Engineer: The target is a DUF2116 family Zn-ribbon domain-containing protein from Prolixibacteraceae, possibly just one domain of it.

Target sequence: MEARKCMECGEPLRGRADQKFCNDLCRNAYNNNKLGKSSNYMRKINRLLKKNHAILRELNPQDKTTAFRSTLEKHGFEFDYHTHLYTTRSGRIYYFVYDQGYSELDNNKFVLVKKEDIL

Starting minibinder: SSELVERLIRFAREYGEGEEEAVRTLERAFRRASSERLSELLSAVDAASDEQRREALREFADVAEMTPGGDSEEDAAFFVEVIADILRGLQ

Analyst: None of these binders has been made or tested; all structures and binding effects are predictions.

Engineer: Should I expect the binder's Asp62 to Arg substitution to boost binding?

Analyst: No, expect a decline. Asp62, in helix 4, hydrogen-bonds to the target's Thr88 and Ser90 and forms a salt bridge with its Arg89. Arginine merely rests against Ser90. A long, positive side chain probably suits this basic patch poorly, and new hydrogen bonds from binder Glu65 don't compensate. We stay with the starting design.

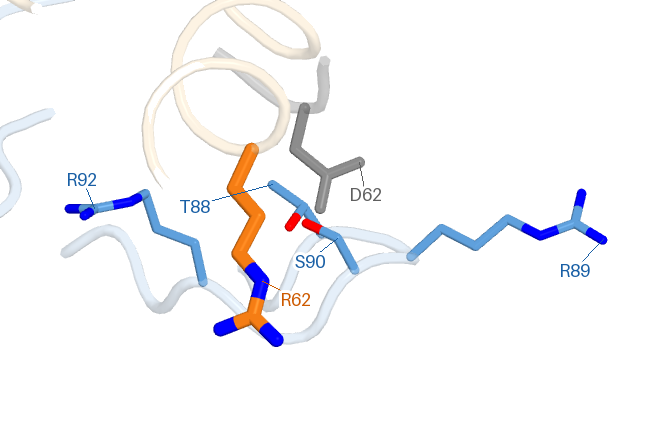
Binder Asp62 to Arg near target Thr88, Arg89, Ser90 and Arg92, with the old side chain gray, the new one orange and target residues blue. Throughout, dashed lines are the polar contacts of just the one model drawn; the text counts only contacts that most of the models share.

Engineer: Determine whether binding rises after Asp62 to Thr with Phe78 to Leu.

Analyst: No, it is predicted to fall sharply, with no reliable bound structure, so both are discarded. The pair removes Asp62's charge and the helix 5 ring that lies against target Lys64, Thr65, Thr66 and Val111. Either loss could contribute.

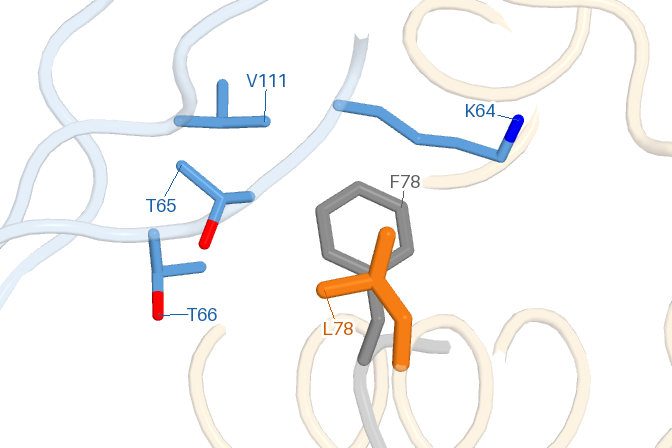
Binder Phe78 to Leu, with target Lys64, Thr65, Thr66 and Val111.

Engineer: Would you keep or drop a candidate with Met66 to Ile and Asp75 to Gln?

Analyst: Drop it; predicted binding suffers badly, and the binder's placement becomes uncertain. Met66, in helix 4, nestles against the target's aromatic Tyr86, Tyr94 and Phe96, while Asp75, in helix 5, pairs with target Lys64. Branched isoleucine may fit less well than flexible methionine, and glutamine cannot form a salt bridge, but I can't separate the effects.

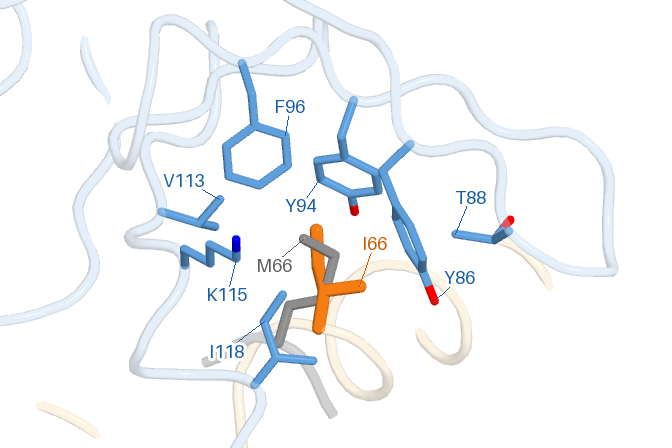
Binder Met66 to Ile, with target residues including Tyr86, Tyr94 and Phe96.

Engineer: Should I expect Glu59 to Asp to boost binding?

Analyst: Yes, a boost is likely. This helix 4 residue keeps its salt bridge to target Arg92 and adds a hydrogen bond to target Ser90. The shorter side chain may fit this spot more neatly. Binder Asp85 also shifts away from the like charge of target Asp106. This becomes the working design.

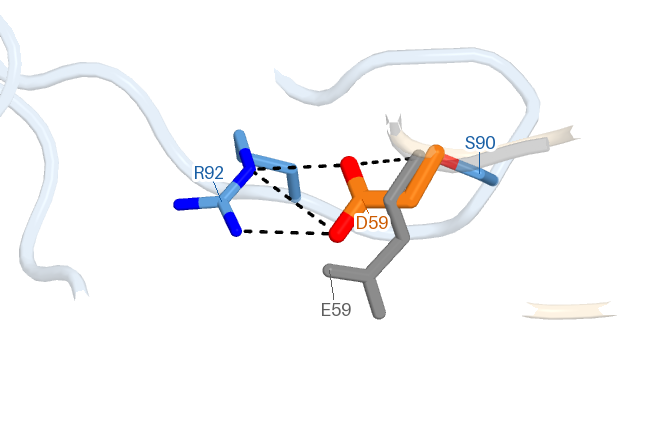
Binder Glu59 to Asp, with target Ser90 and Arg92.

Engineer: Determine whether binding rises after Phe78 to Tyr with Phe79 to Leu.

Analyst: No, the prediction is a steep fall, with no dependable binding arrangement. Both helix 5 phenylalanines lie against target Lys64. The added hydroxyl might crowd position 78, or leucine might cover the lysine less well; there are no trustworthy new contacts to settle it. Both phenylalanines stay.

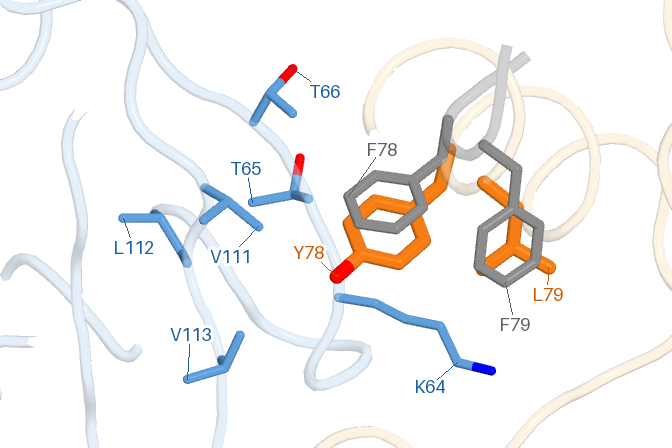
Binder Phe78 to Tyr and Phe79 to Leu, with target Lys64, Thr65, Thr66 and Val111 to Val113.

Engineer: Would you keep or drop Gly69 to Pro with Asp85 to Asn?

Analyst: Keep it; predicted binding improves, so both join the working design. Loop position 69 only grazes target Lys64 either way, but binder Pro68 now settles against target Asp63 and Lys64, perhaps because the loop is stiffer. In helix 5, Asn85 still contacts target Leu105. It gives up the salt bridge to target Lys109, but also removes a negative charge near target Asp106. Either substitution could be responsible.

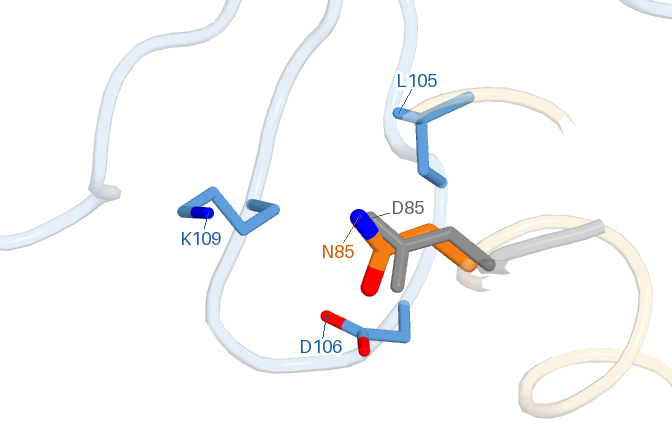
Binder Asp85 to Asn, with target Leu105, Asp106 and Lys109.

Engineer: Should I expect Thr67 to Val to boost binding?

Analyst: No, expect no change. Valine has nearly threonine's shape, and at this loop position both sit against target Lys64 and Val113. The hydroxyl seems to contribute little. The working design retains Thr67.

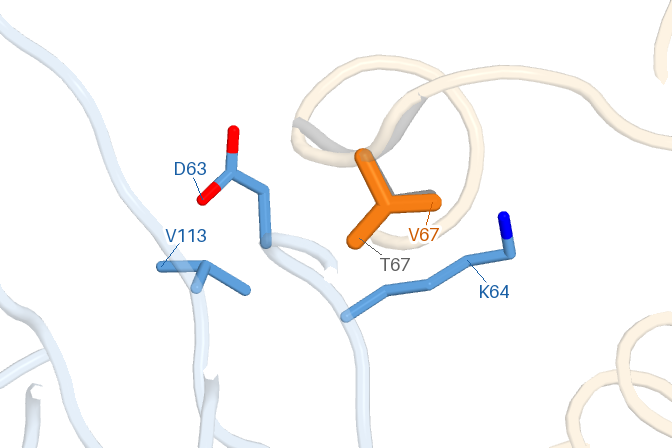
Binder Thr67 to Val, with target Asp63, Lys64 and Val113.

Engineer: Determine whether binding rises after Ala61 to Val.

Analyst: No, it stays flat in the prediction. Both residues only brush target Arg89 from helix 4, so the added bulk apparently finds nothing to fill. Ala61 stays.

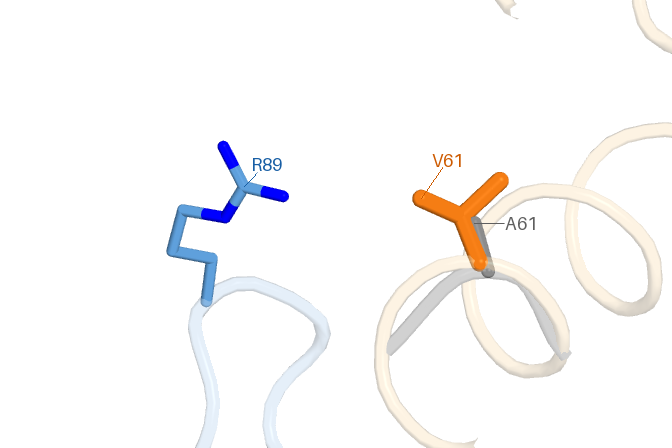
Binder Ala61 to Val, with target Arg89.

Engineer: Would you keep or drop Phe79 to Tyr?

Analyst: Either way; predicted binding doesn't shift, so we stay with Phe79. Tyrosine has less contact with target Lys64. Elsewhere, binder Asp59 moves against target Arg92 while binder Met66 loses touch with target Val113, and these small shifts may balance out.

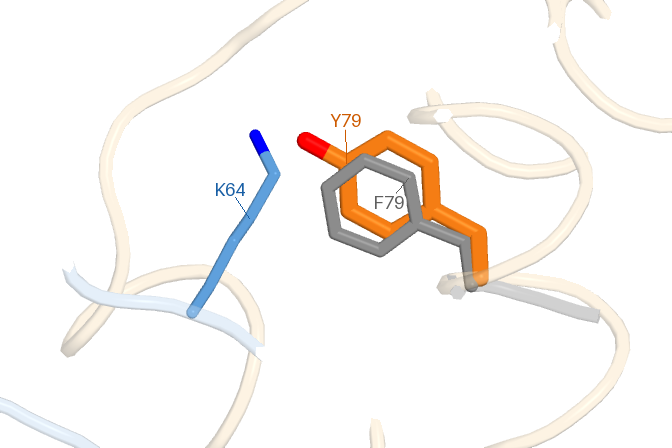
Binder Phe79 to Tyr, with target Lys64.

Engineer: Should I expect Thr67 to Val with Asn85 to Ser to boost binding?

Analyst: Yes, a boost is likely, and both enter the working design. Val67 still meets target Lys64 and Val113, and Ser85 still meets target Leu105. The changes lie elsewhere: binder Arg88 gains a salt bridge to target Asp106, binder Asp59 rests against target Arg92, and binder Glu81 lies against target Lys109 while losing its hydrogen bond to target Thr66. Valine alone made no difference, which points to serine or the combination. Serine may let its neighbors settle more favorably.

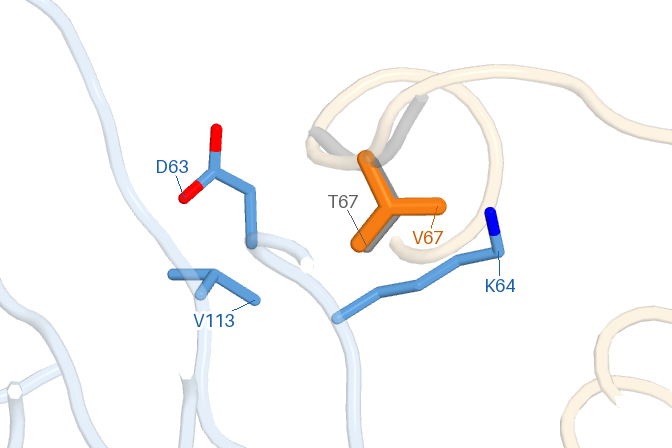
Binder Thr67 to Val, with target Asp63, Lys64 and Val113.

Engineer: Determine whether binding rises after Asp62 to Gly with Val67 to Thr.

Analyst: No, it is expected to fall, so neither is adopted. Glycine loses the hydrogen bonds to target Thr88 and Ser90, offering only a backbone bond to target Tyr94, and binder Arg88 loses its salt bridge. Thr67 makes the same contacts as valine. I suspect glycine, which also tends to destabilize helices, though it isn't isolated here.

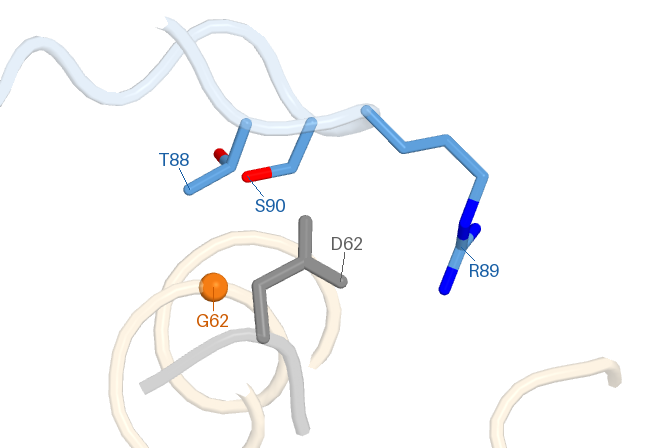
Binder Asp62 to Gly, with target Thr88, Arg89 and Ser90.

Engineer: Would you keep or drop Val82 to Ala?

Analyst: Either way; computed binding is about the same, and Val82 remains. From helix 5, valine only skims target Thr66, Leu105 and Val111, and alanine skims just Leu105, so there seems little to lose. A new salt bridge from binder Glu65 to target Arg89 brings no net gain.

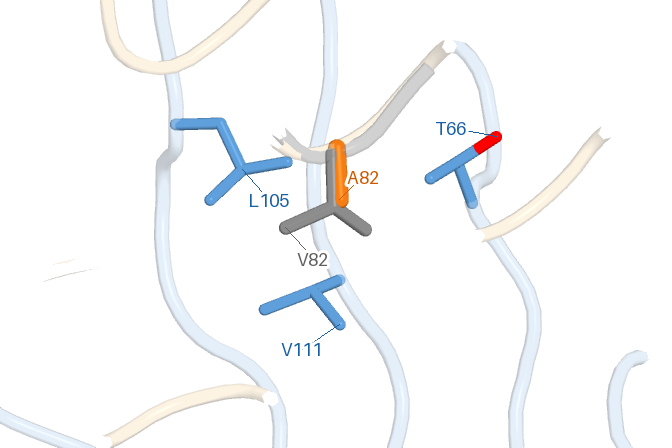
Binder Val82 to Ala, with target Thr66, Leu105 and Val111.

Engineer: Should I expect Phe78 to Leu on its own to boost binding?

Analyst: No, expect a decline. Leucine keeps contact with target Lys64 and Thr65 but no longer reaches Thr66 or Val111. The likely cost is covering less of these strands while offering nothing in exchange. Phe78 stays.

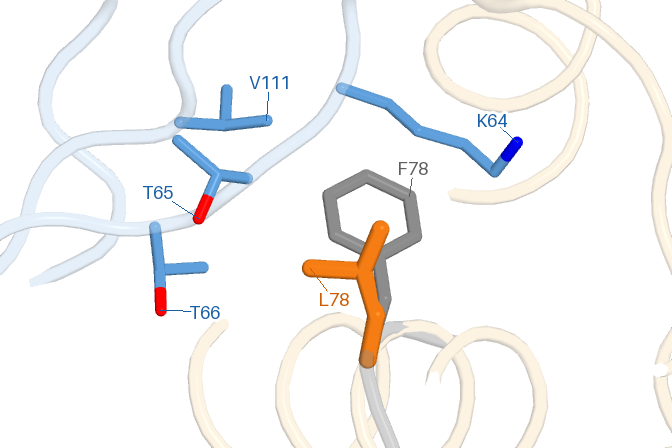
Binder Phe78 to Leu, with target Lys64, Thr65, Thr66 and Val111.

Engineer: Determine whether binding rises after Glu81 to Gln.

Analyst: No, modelled binding stays level. This helix 5 residue trades its salt bridge with target Lys109 for hydrogen bonds to Lys109 and target Thr66. That looks like an even exchange, suggesting a neutral polar group can serve here. We retain Glu81.

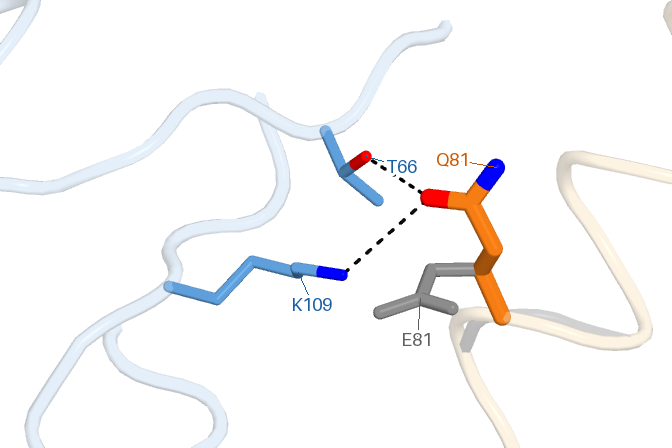
Binder Glu81 to Gln, with target Thr66 and Lys109.

Engineer: Would you keep or drop Phe78 to Gln with Phe79 to Tyr?

Analyst: Either way; predicted binding holds steady, so the working design stands. Like leucine, Gln78 loses target Thr66 and Val111, but it hydrogen-bonds to target Thr65 and lies against target Gln62 and Lys64. Tyr79 also contacts Lys64, and binder Glu65 pairs with target Arg89. These contacts may make up for the missing ring, although glutamine is only seen alongside Tyr79.

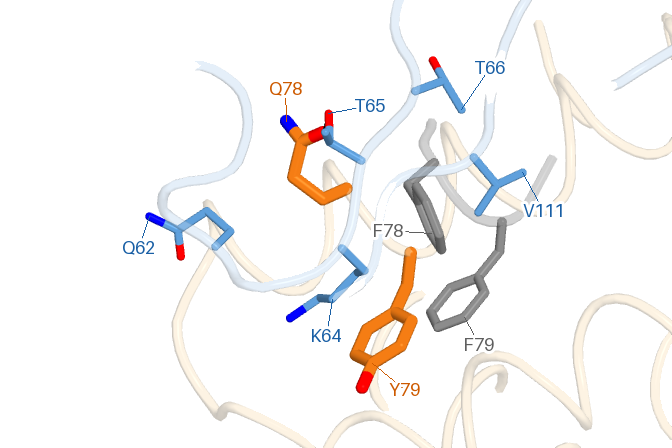
Binder Phe78 to Gln and Phe79 to Tyr, with target Gln62, Lys64, Thr65, Thr66 and Val111.

Engineer: Should I expect Asp59 to Lys to boost binding?

Analyst: No, expect a large decline. Aspartate forms a salt bridge with target Arg92, whereas lysine hardly meets it, probably because the positive charges repel. Binder Glu19 also loses its salt bridge to target Arg89, and binder Asp62 its bond to the backbone of target Ser90. Asp59 stays.

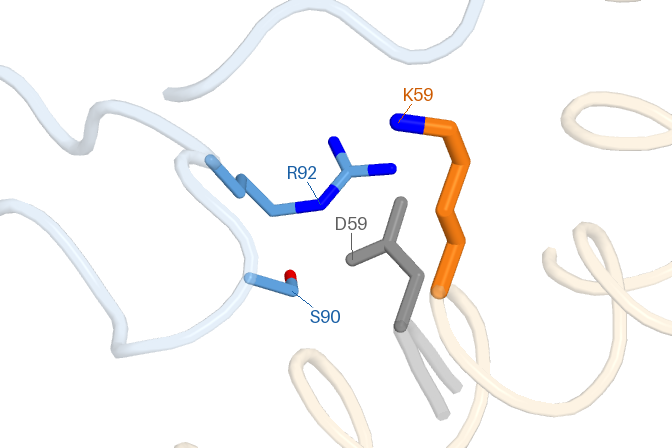
Binder Asp59 to Lys, with target Ser90 and Arg92.

Engineer: Determine whether binding rises after Asp59 to Ile with Ser85 to Gly.

Analyst: No, it is predicted to stay flat, and neither is carried forward. Ile59 rests against target Arg92 without a salt bridge. Gly85 largely lets go of target Leu105, which binder Val82 now contacts, while binder Met66 loses target Phe96 and Val113. The substitutions could mask each other, but the result suggests lysine's problem is its positive charge more than the missing salt bridge.

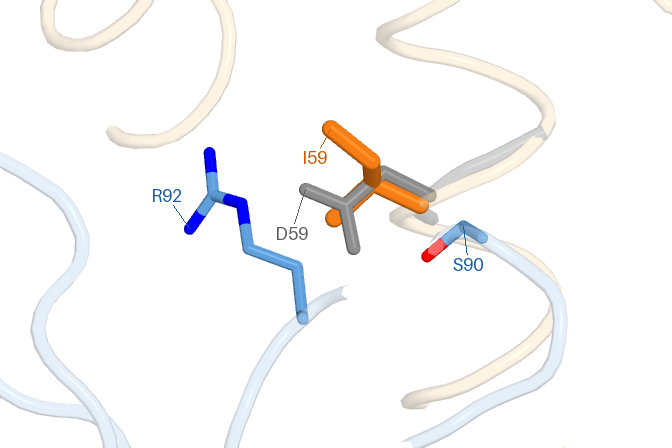
Binder Asp59 to Ile, with target Ser90 and Arg92.

Engineer: Would you keep or drop Pro69 to Tyr with Ser85 to Leu?

Analyst: Either way; expected binding doesn't move, so Pro69 and Ser85 remain. Tyr69, like proline, only grazes target Lys64. Leu85 reaches beyond target Leu105 to Asp106 and Lys109, but binder Arg88 loses its salt bridge to Asp106, and binder Met66 slips off target Phe96 and Val113. The gains and losses may cancel.

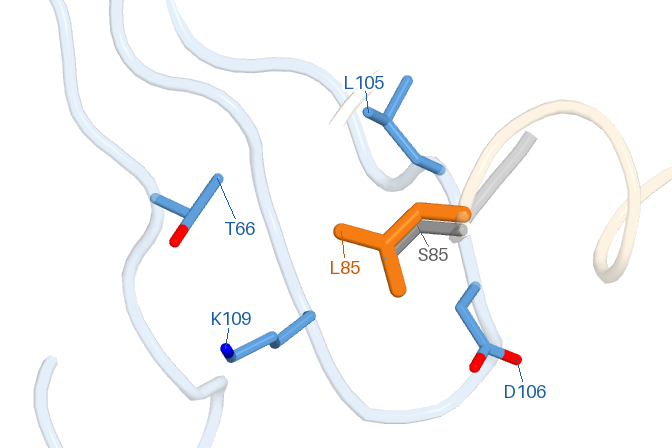
Binder Ser85 to Leu, with target Thr66, Leu105, Asp106 and Lys109.

Engineer: Should I expect Arg58 to Tyr with Val82 to Glu to boost binding?

Analyst: No, expect a severe decline, with no credible complex; both are discarded. Arg58, in helix 4, has only slight contact with target Ser90. Glu82 would put a charge near the target's nonpolar Leu105 and Val111, which is plausibly costly, but the tyrosine can't be ruled out.

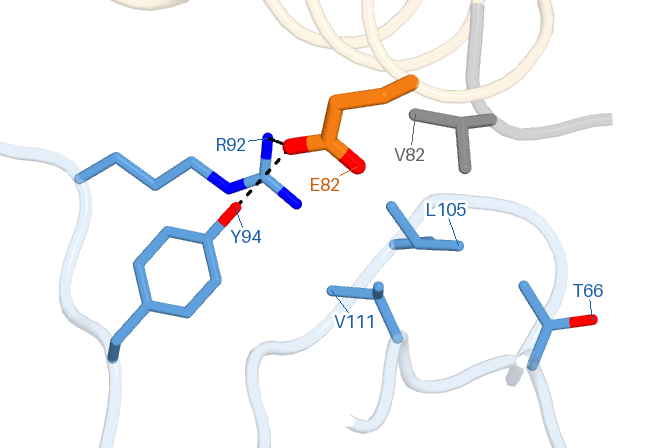
Binder Val82 to Glu, with target Thr66, Arg92, Tyr94, Leu105 and Val111.

Engineer: Which design is best overall?

Analyst: The one combining Glu59 to Asp, Thr67 to Val, Gly69 to Pro and serine in place of the original Asp85. It is predicted to bind far better than the start, with a confidently modelled interface.

Final sequence: SSELVERLIRFAREYGEGEEEAVRTLERAFRRASSERLSELLSAVDAASDEQRREALRDFADVAEMVPPGDSEEDAAFFVEVIASILRGLQ

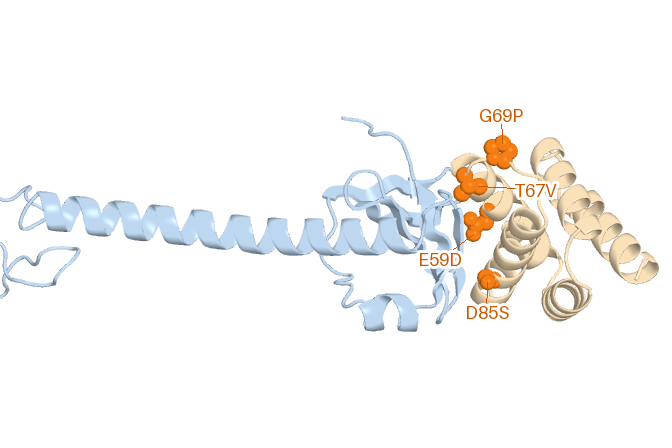
The final complex, with the target pale blue, the binder pale orange and side chains that differ from the start as orange spheres.

Engineer: What does this target want from a binder?

Analyst: The predictions favor nonpolar packing on its strands, bordered by acidic side chains facing its basic residues. Binder Met66 lies against target Tyr86, Tyr94, Phe96 and Val113, and binder Phe78 covers target Lys64 to Thr66 and Val111. Met66 is only changed in a pair, so its case rests mainly on contacts. At 78, leucine falls short, while glutamine holds level alongside Tyr79.

On the polar side, they favor binder Asp62 for hydrogen bonds to target Thr88 and Ser90, and binder Asp59 facing target Arg92, though isoleucine there is tolerated with Gly85. The binder's Glu19, Asp75, Glu81 and Arg88 pair with the target's Arg89, Lys64, Lys109 and Asp106, respectively, and glutamine also serves at 81.

In the binder's loop, Val67 and Pro68 lie against target Lys64, as does an aromatic ring at 79 in the next helix. Position 85 appears to do best uncharged, with serine in the best design. The predictions argue against positive charge at binder positions 59 and 62 and, less certainly, against glycine at 62 or a charge at 82. Extra bulk at the fringe, as at 61, brings no predicted gain.